Engineer: What is the target?

Analyst: A LytTR family transcriptional regulator DNA-binding domain-containing protein from Eubacteriales, possibly just one domain of it. The site spans helices, strands and loops.

Engineer: The target sequence is MVENNVESVRENDRYLEAIINRKKRTIPIASIEYVESRGRKIVLHLGCGEMTFYSKISEIEEKLVNNGFVRVHQSFMVRMADISKISRTAIKCGKIEVPVSRRYYGELRKILE

The starting binder, a nanobody, is QVQLVESGGGLVQPGGSLRLSCAASGISLRGAVVGWYRQAPGKQRELVARSISPSLTKYADSVKGRFTISRDNDKSTVYLQMNSLKPEDTAVYYCNIRRFKHILSGGTDSWGQGTQVTVSS

This is the structural model for those sequences.
Amino acid sequence: MVENNVESVRENDRYLEAIINRKKRTIPIASIEYVESRGRKIVLHLGCGEMTFYSKISEIEEKLVNNGFVRVHQSFMVRMADISKISRTAIKCGKIEVPVSRRYYGELRKILE
Amino acid sequence: QVQLVESGGGLVQPGGSLRLSCAASGISLRGAVVGWYRQAPGKQRELVARSISPSLTKYADSVKGRFTISRDNDKSTVYLQMNSLKPEDTAVYYCNIRRFKHILSGGTDSWGQGTQVTVSS
């Protein structure tokens, strides 16, 4: 099974809906490694590829907050459970690092303290 | 509506073990900071353990090496395994779940009602 969850299927069935090239697409939230804002576009990083659509990161924030994502940068959201290290310049999440500014680092450090 | 219900407390002899559970409803554990706090009579509530992830977990010095926080997000449950219990561990233990939408906006805390742990001969 994709999620290796034999007792719960519904949490792993949650999806994000987006309009891409005038078509509705559904993206499994479990497949999203992190979210990036580039100008007026959102980039969903899915590991082997990306999915890009017009939206504001604050709107994605509202859709993903109950699915384990948190806004950690003006341009990035990460899955909170994937955070393994927080330094003055970066947040390590699984295989990737996301930059962190001084203001965001200060607040993240308070969570650890 | 959010509810956190602790269980697993009780009376135990010094050196014994207990496992506390915190069942959460109305709130997702995904992306939450989970924690256990305790308060002994006449004392302020203190942090016992807090965890973002297995690699970002903090314990109070007095419990390090004896207590282990864990969670099961699919079952919406937070655990505290307490080994080698001492009389000074006697307290009411509270589950805490803090969720963040945006790190700069601060977190929203939810608290359980507590479960009594008494370590006595």
């Amino acid at each position: 099974m994709v999620e290796n969850n034999v007792e719960s299927v519904r949490e792993n069935d949650r999806y994000l809906e987006a309009i891409i090239n005038r078509k509705k697409r559904t993206i499994p939230i479990a497949s999203i490694e992190y979210v990036e804002s580039r100008g007026r576009k959102i980039v969903l990083h899915l590991g082997c590829g990306e999915m890009t659509f017009y939206s504001k990161i604050s709107e994605i924030e509202e859709k993903l907050v109950n699915n384990g994502f948190v806004r950690v940068h003006q341009s990035f959201m990460v899955r909170m459970a994937d955070i393994s290290k927080i330094s003055r310049t970066a947040i390590k999440c699984g295989k990737i690092e996301v930059p962190v500014s001084r203001r965001y680092y200060g607040e993240l450090r308070k969570i650890l303290e | 509506q959010v509810q956190l219900v602790e269980s697993g407390g009780g009376l135990v002899q010094p050196g014994g073990s207990l496992r506390l559970s915190c069942a959460a409803s109305g709130i997702s554990l995904r992306g939450a900071v989970v924690g256990w706090y305790r308060q002994a009579p006449g004392k302020q509530r203190e942090l016992v353990a807090r965890s973002i992830s297995p690699s970002l977990t903090k314990y109070a010095d007095s419990v390090k090496g004896r207590f282990t926080i864990s969670r099961d997000n699919d079952k919406s449950t937070v655990y505290l395994q307490m080994n080698s219990l001492k009389p000074e561990d006697t307290a009411v233990y509270y589950c805490n779940i803090r969720r963040f939408k945006h790190i700069l906006s601060g977190g929203t805390d939810s608290w359980g009602q507590g479960t009594q742990v008494t370590v006595s001969s």

How are designs judged?

Analyst: Every structure and effect here is computed, not measured. Each design mutates the running best and is compared with it. Numbering is sequential along each chain, rather than by an antibody scheme.

Engineer: What do p.Ile52Val in CDR2 and p.His102Ser in CDR3 do to target engagement?

Analyst: They probably strengthen it, and become part of the running best. Valine keeps the target's Met80 and Leu112 but releases Ile111, which the binder's Ile103 picks up. Serine gives up histidine's contacts with target Arg71 and Tyr104, including a hydrogen bond, and only grazes Glu61. These contacts don't explain the gain, and neither mutation can be credited alone.

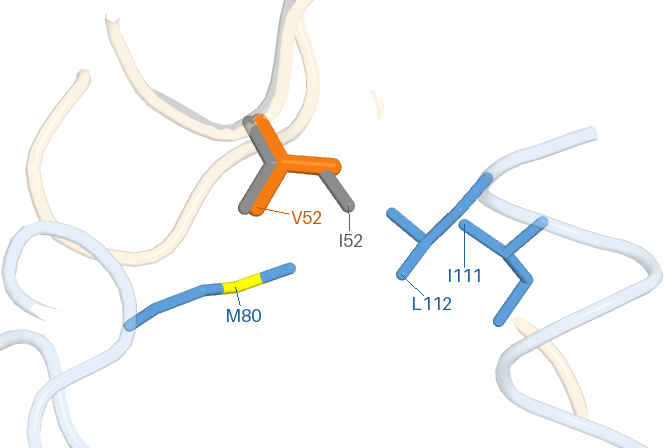
The p.Ile52Val mutation near target Met80, Ile111 and Leu112, with the old side chain gray, the new one orange and target residues blue. Throughout, dashed lines are the polar contacts of just the one model drawn; the text goes by what most predictions agree on, which may be fewer bonds.

Engineer: Does p.Ala32Met in CDR1 reduce binding?

Analyst: Yes, a reduction is predicted. Alanine brushes the target's Met80, while methionine brushes Asn66 instead, and the binder's Arg99 loses its hydrogen bond to Asn66. The longer side chain apparently finds no pocket to fill.

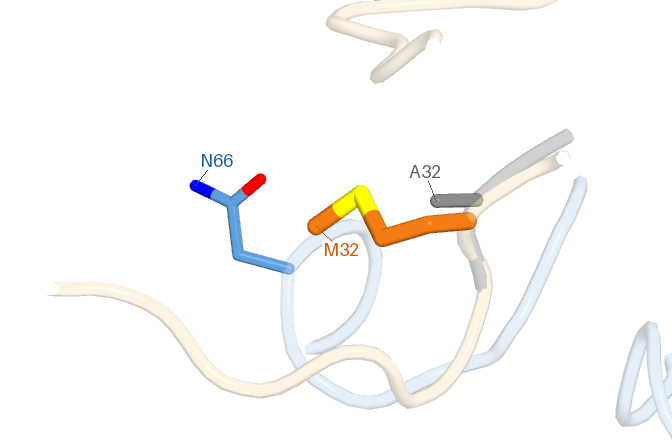
The p.Ala32Met mutation beside target Asn66.

Engineer: Is binding diminished with p.Arg50Val and p.Ser53Leu, both in CDR2?

Analyst: Yes, greatly, in the prediction. Arg50 hydrogen-bonds to the target backbone at Ile111 and Glu113, while Ser53 touches target Ala81 and bonds to the Ile83 backbone. Neither replacement side chain can hydrogen-bond, and the variant has no reliable placement on the target.

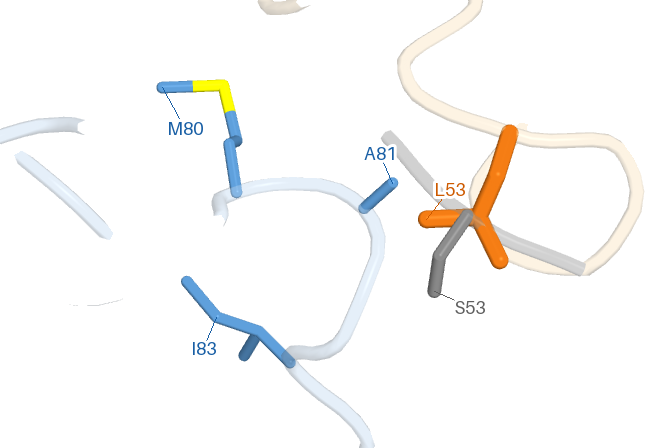
The p.Ser53Leu mutation with target Met80, Ala81 and Ile83.

Engineer: Predict the consequence of p.Ser53Ile alone.

Analyst: Probably far weaker engagement. Again the binder cannot be placed with confidence, so changing this CDR2 residue is enough by itself. Serine's small size and its bond to the target's Ile83 backbone seem to matter more than added hydrophobic surface.

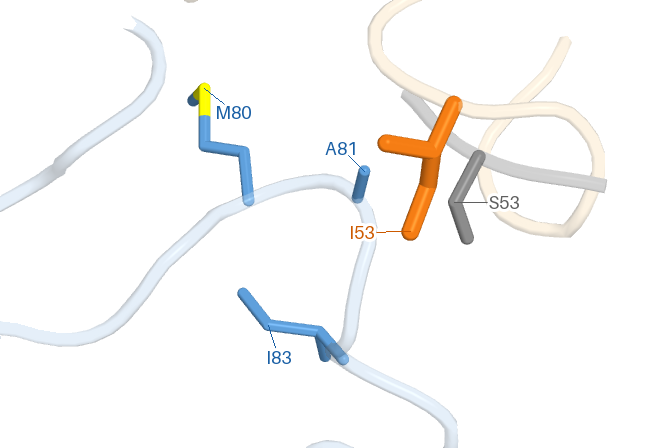
The p.Ser53Ile mutation with target Met80, Ala81 and Ile83.

Engineer: Does p.Ser53Phe, with p.Lys101Ile in CDR3, reduce binding?

Analyst: Yes, predicted binding falls sharply. The ring rests against the target's Met80 and Ala81, but the Ile83 hydrogen bond disappears and the binder shifts. Position 101 only skims target Glu61 and Val65 with either residue. The earlier result makes position 53 the likelier cause.

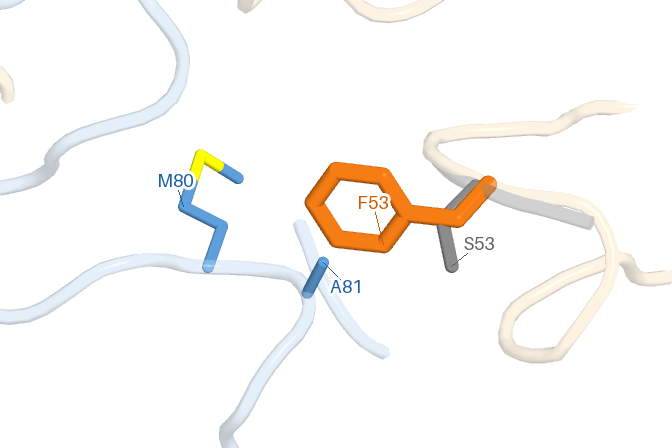
The p.Ser53Phe mutation by target Met80 and Ala81, with the old binder laid onto the new pose.

Engineer: Is binding diminished in the CDR1 variant p.Gly31Leu?

Analyst: No, it is predicted to be enhanced, and this becomes the running best. Glycine hardly reaches the target's Gly68 and Met80; leucine settles against both, and Val65 too. Covering that nonpolar patch plausibly outweighs losing the bond from binder Arg99 to target Asn66.

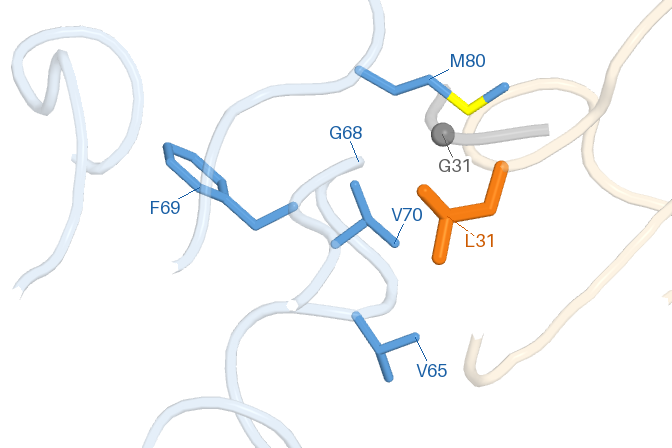
The p.Gly31Leu mutation among target Val65, Gly68 and Met80.

Engineer: What happens to engagement with p.Leu31Gly in CDR1 and p.Ser102Gly in CDR3?

Analyst: It probably becomes much weaker. Leucine's packing against the target's Val65, Gly68 and Met80 is undone. Position 102 still just grazes target Glu61, so any cost there might come from glycine loosening the loop.

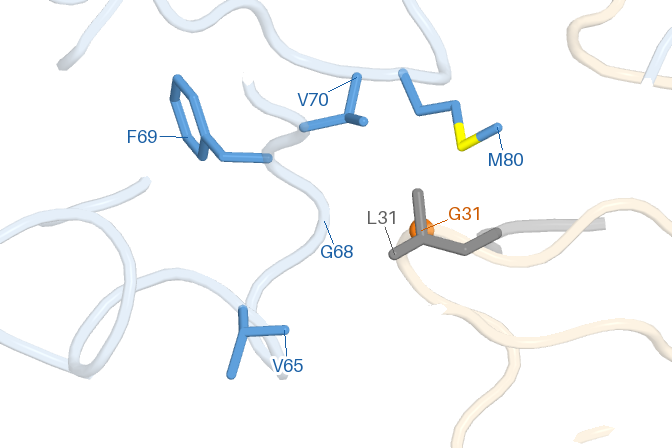
The p.Leu31Gly mutation among target Val65, Gly68 and Met80.

Engineer: Do p.Leu56Arg in CDR2 and p.Ile103Leu in CDR3 reduce binding?

Analyst: Yes, it is expected to drop. Leu56 lies against the target's Ile83, Ser84 and Ile86. Arginine instead bonds to the Ile83 and Ser84 backbone and touches Leu112, while the binder's Ser53 loses its Ile83 bond. At 103, leucine keeps target Val70, Tyr104 and Leu108 but loses Glu107 and Ile111, suggesting that shape matters even between isomers. Either mutation could be responsible.

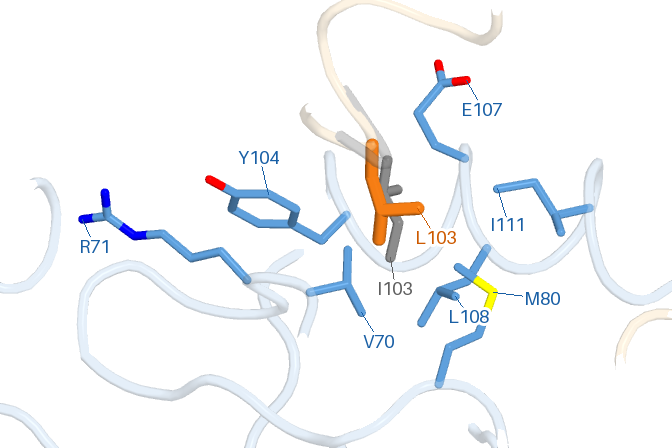
The p.Ile103Leu mutation among target Val70, Tyr104, Glu107, Leu108 and Ile111.

Engineer: Is binding diminished when p.Leu31Gly comes with p.Ser102Ile?

Analyst: Yes, the modelled loss is large. CDR1 again gives up its leucine packing, and the binder moves. The new CDR3 isoleucine reaches the target's Arg103, Tyr104 and Glu107, while the binder's Ile103 loses target Val70, Tyr104 and Glu107. The newcomer may be displacing a better-placed neighbor.

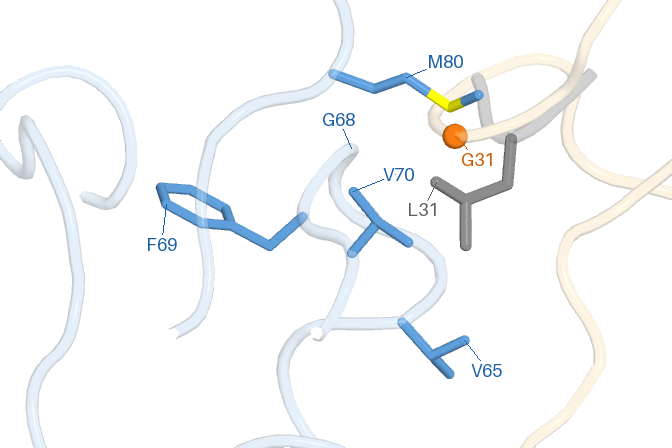
The p.Leu31Gly mutation with target Val65, Gly68 and Met80.

Engineer: Predict the effect of p.Val33Phe in CDR1 with p.Leu104Tyr in CDR3.

Analyst: Probably much weaker engagement. Phenylalanine presses on the target's Met80 and Ile111, which valine only brushes. The new tyrosine keeps leucine's contact with target Tyr104 but loses Arg103. The binder shifts, pulling its Leu31 off target Val65 and Gly68, so one or both rings may be too bulky.

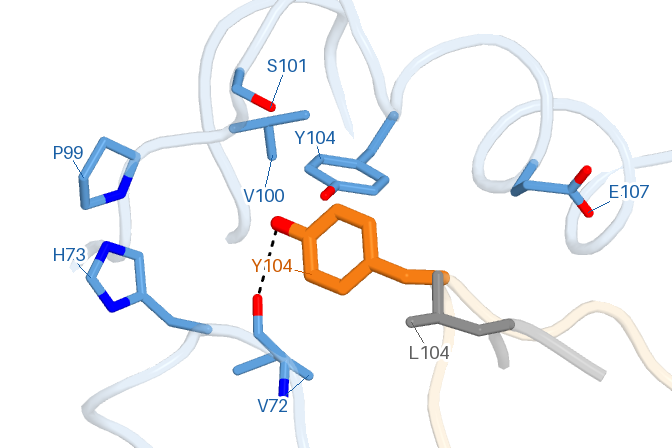
The p.Leu104Tyr mutation near target Tyr104 and Glu107.

Engineer: Does p.Leu56Asn in CDR2 reduce binding?

Analyst: Yes, according to the prediction. Asparagine leaves the target's Ile83, Ser84 and Ile86 for Leu112. As with arginine, the binder's Ser53 loses its hydrogen bond and Ser55 loses target Ser84. Leucine seems to seat this whole stretch of loop.

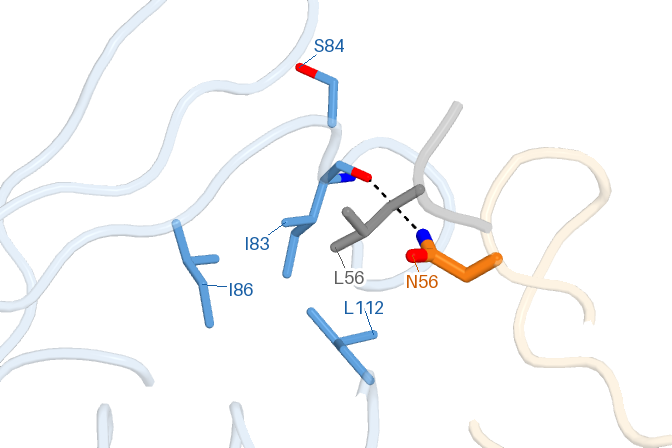
The p.Leu56Asn mutation with target Ile83, Ser84, Ile86 and Leu112.

Engineer: Is binding diminished with p.Leu31Gly and p.Leu56Arg together?

Analyst: Yes, it is predicted to be diminished. Both leucine patches go and the binder shifts. Arginine bonds to the target's Ser84 backbone, but the binder's Ser53 and Ser55 lose their contacts again. The drop is milder than when p.Leu31Gly accompanies glycine or isoleucine at 102, hinting that those carry their own cost.

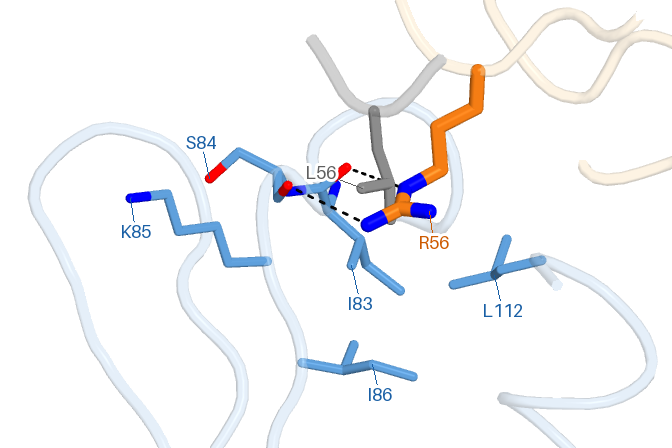
The p.Leu56Arg mutation with target Ile83, Ser84, Ile86 and Leu112.

Engineer: How do p.Arg30Leu in CDR1 and p.Gly107Ser in CDR3 affect engagement?

Analyst: They probably strengthen it, and both are carried into the running best. Leucine keeps arginine's contact with the target's Asn67 and adds Gly68. Serine sits against target Ile111, which glycine scarcely reaches, and the binder's Leu104 gains target Glu107. Closer packing in both loops is a plausible reason, though their shares are unknown.

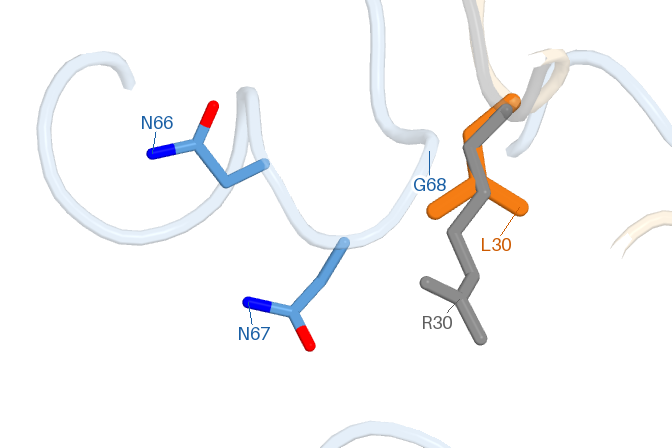
The p.Arg30Leu mutation beside target Asn66, Asn67 and Gly68.

Engineer: Does p.Ser102Asn in CDR3 reduce binding?

Analyst: No, predicted binding holds about level, so the running best keeps serine. Both residues make only glancing contact with the target's Glu61, and one small polar side chain seems as suitable as the other.

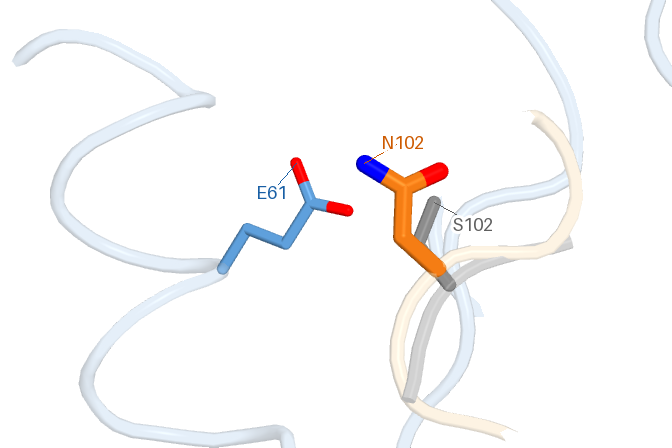
The p.Ser102Asn mutation beside target Glu61.

Engineer: Is binding diminished with p.Leu31Ala in CDR1 and p.Ile103His in CDR3?

Analyst: Yes, severely, as modelled. Alanine keeps only the target's Gly68, losing Val65 and Met80. Histidine abandons the pocket formed by target Val70, Tyr104, Glu107, Leu108 and Ile111, and hydrogen-bonds to Glu61. That polar contact appears a poor exchange for the hydrophobic packing lost at both positions.

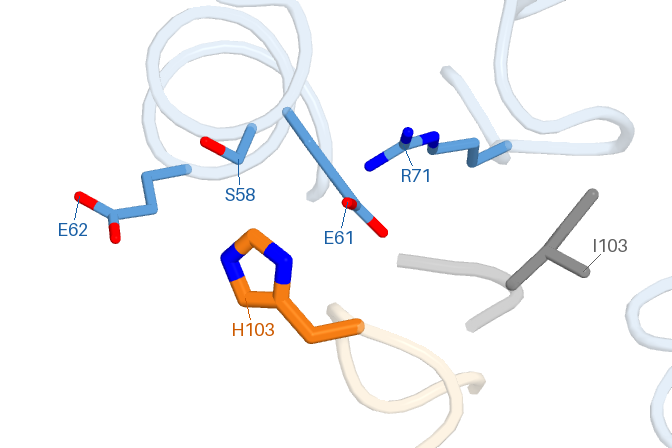
The p.Ile103His mutation near target Glu61, Glu62 and Arg71, with the old binder laid onto the new pose.

Engineer: Predict the consequence of p.Ala32Pro in CDR1 with p.Ser107Pro in CDR3.

Analyst: Probably far weaker engagement. Pro32 gains firmer contact with the target's Met80, but Pro107 lets go of target Ile111. The binder shifts and its Leu31 loses its whole patch. Proline restricts the backbone, so either mutation might distort its loop.

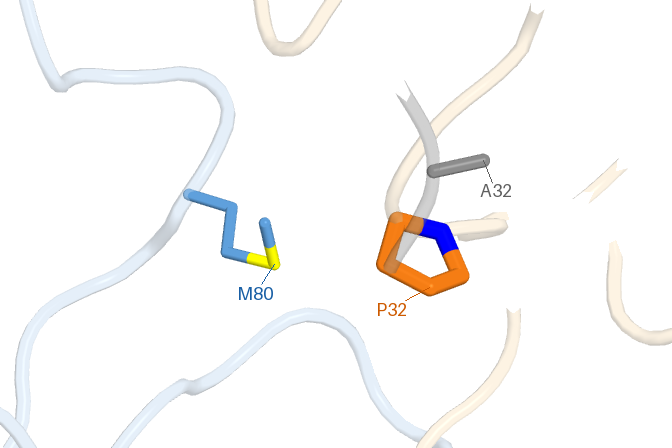
The p.Ala32Pro mutation beside target Met80.

Engineer: Does p.Ser107Asp in CDR3 reduce binding?

Analyst: Yes, a decrease is computed. Aspartate only brushes the target's Ile111, and the binder's Leu104 loses target Glu107. A negative charge plausibly suits this nonpolar neighbor less than serine does.

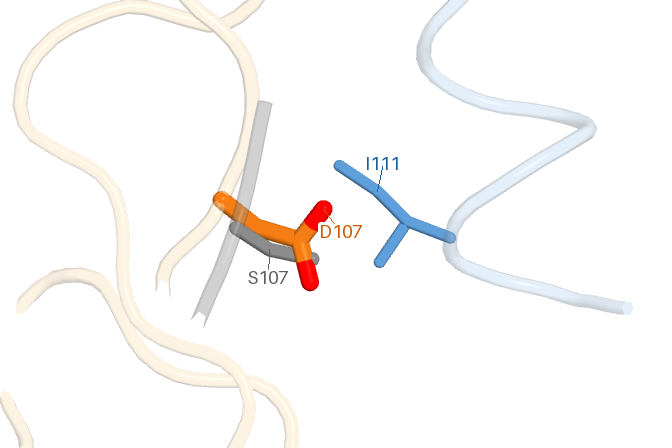
The p.Ser107Asp mutation beside target Ile111.

Engineer: Which design is best overall?

Analyst: The one carrying p.Arg30Leu, p.Gly31Leu, p.Ile52Val, p.His102Ser and p.Gly107Ser. Its predicted binding is far better than the starting design's, and its interface is modelled with confidence, though real binding remains unknown.

Its sequence is QVQLVESGGGLVQPGGSLRLSCAASGISLLLAVVGWYRQAPGKQRELVARSVSPSLTKYADSVKGRFTISRDNDKSTVYLQMNSLKPEDTAVYYCNIRRFKSILSGSTDSWGQGTQVTVSS

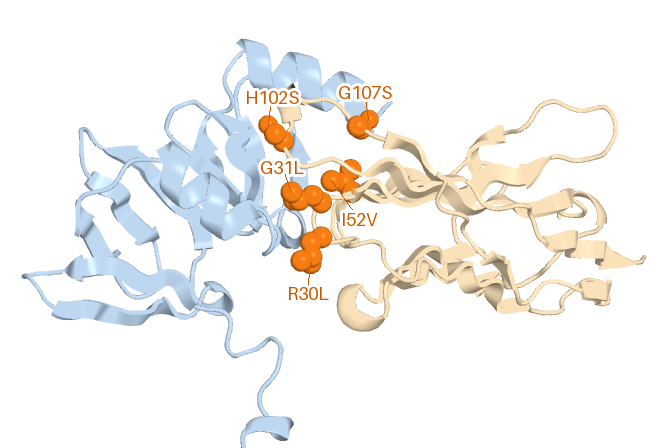
The whole final complex, with the target pale blue, the binder pale orange and side chains that differ from the start as orange spheres.

Engineer: So what does this target want from a binder?

Analyst: The predictions favor aliphatic packing supported by hydrogen bonds to the target backbone. In CDR1, they favor Leu31 over the target's Val65, Gly68 and Met80, with Leu30 alongside. In CDR2, they favor a small polar Ser53 bonding to target Ile83, and Leu56 against target Ser84 and Ile86.

In CDR3, they favor Ile103 in the pocket between the target's Val70, Tyr104, Leu108 and Ile111, with Leu104 beside it, though both positions change only in paired mutations. Small, uncharged polar residues suit binder positions 102 and 107. The binder's Val52 and Phe100 also cover target Met80, while its Arg50 and Arg98 bond to the backbone at the target's C-terminal end.

The predictions disfavor bulky hydrophobic residues at binder position 53, polar ones at 56, shrinking Leu31, methionine at 32 and aspartate at 107. The paired prolines and paired aromatic rings also fare badly, so a new contact seems worth having only when the existing anchors stay seated.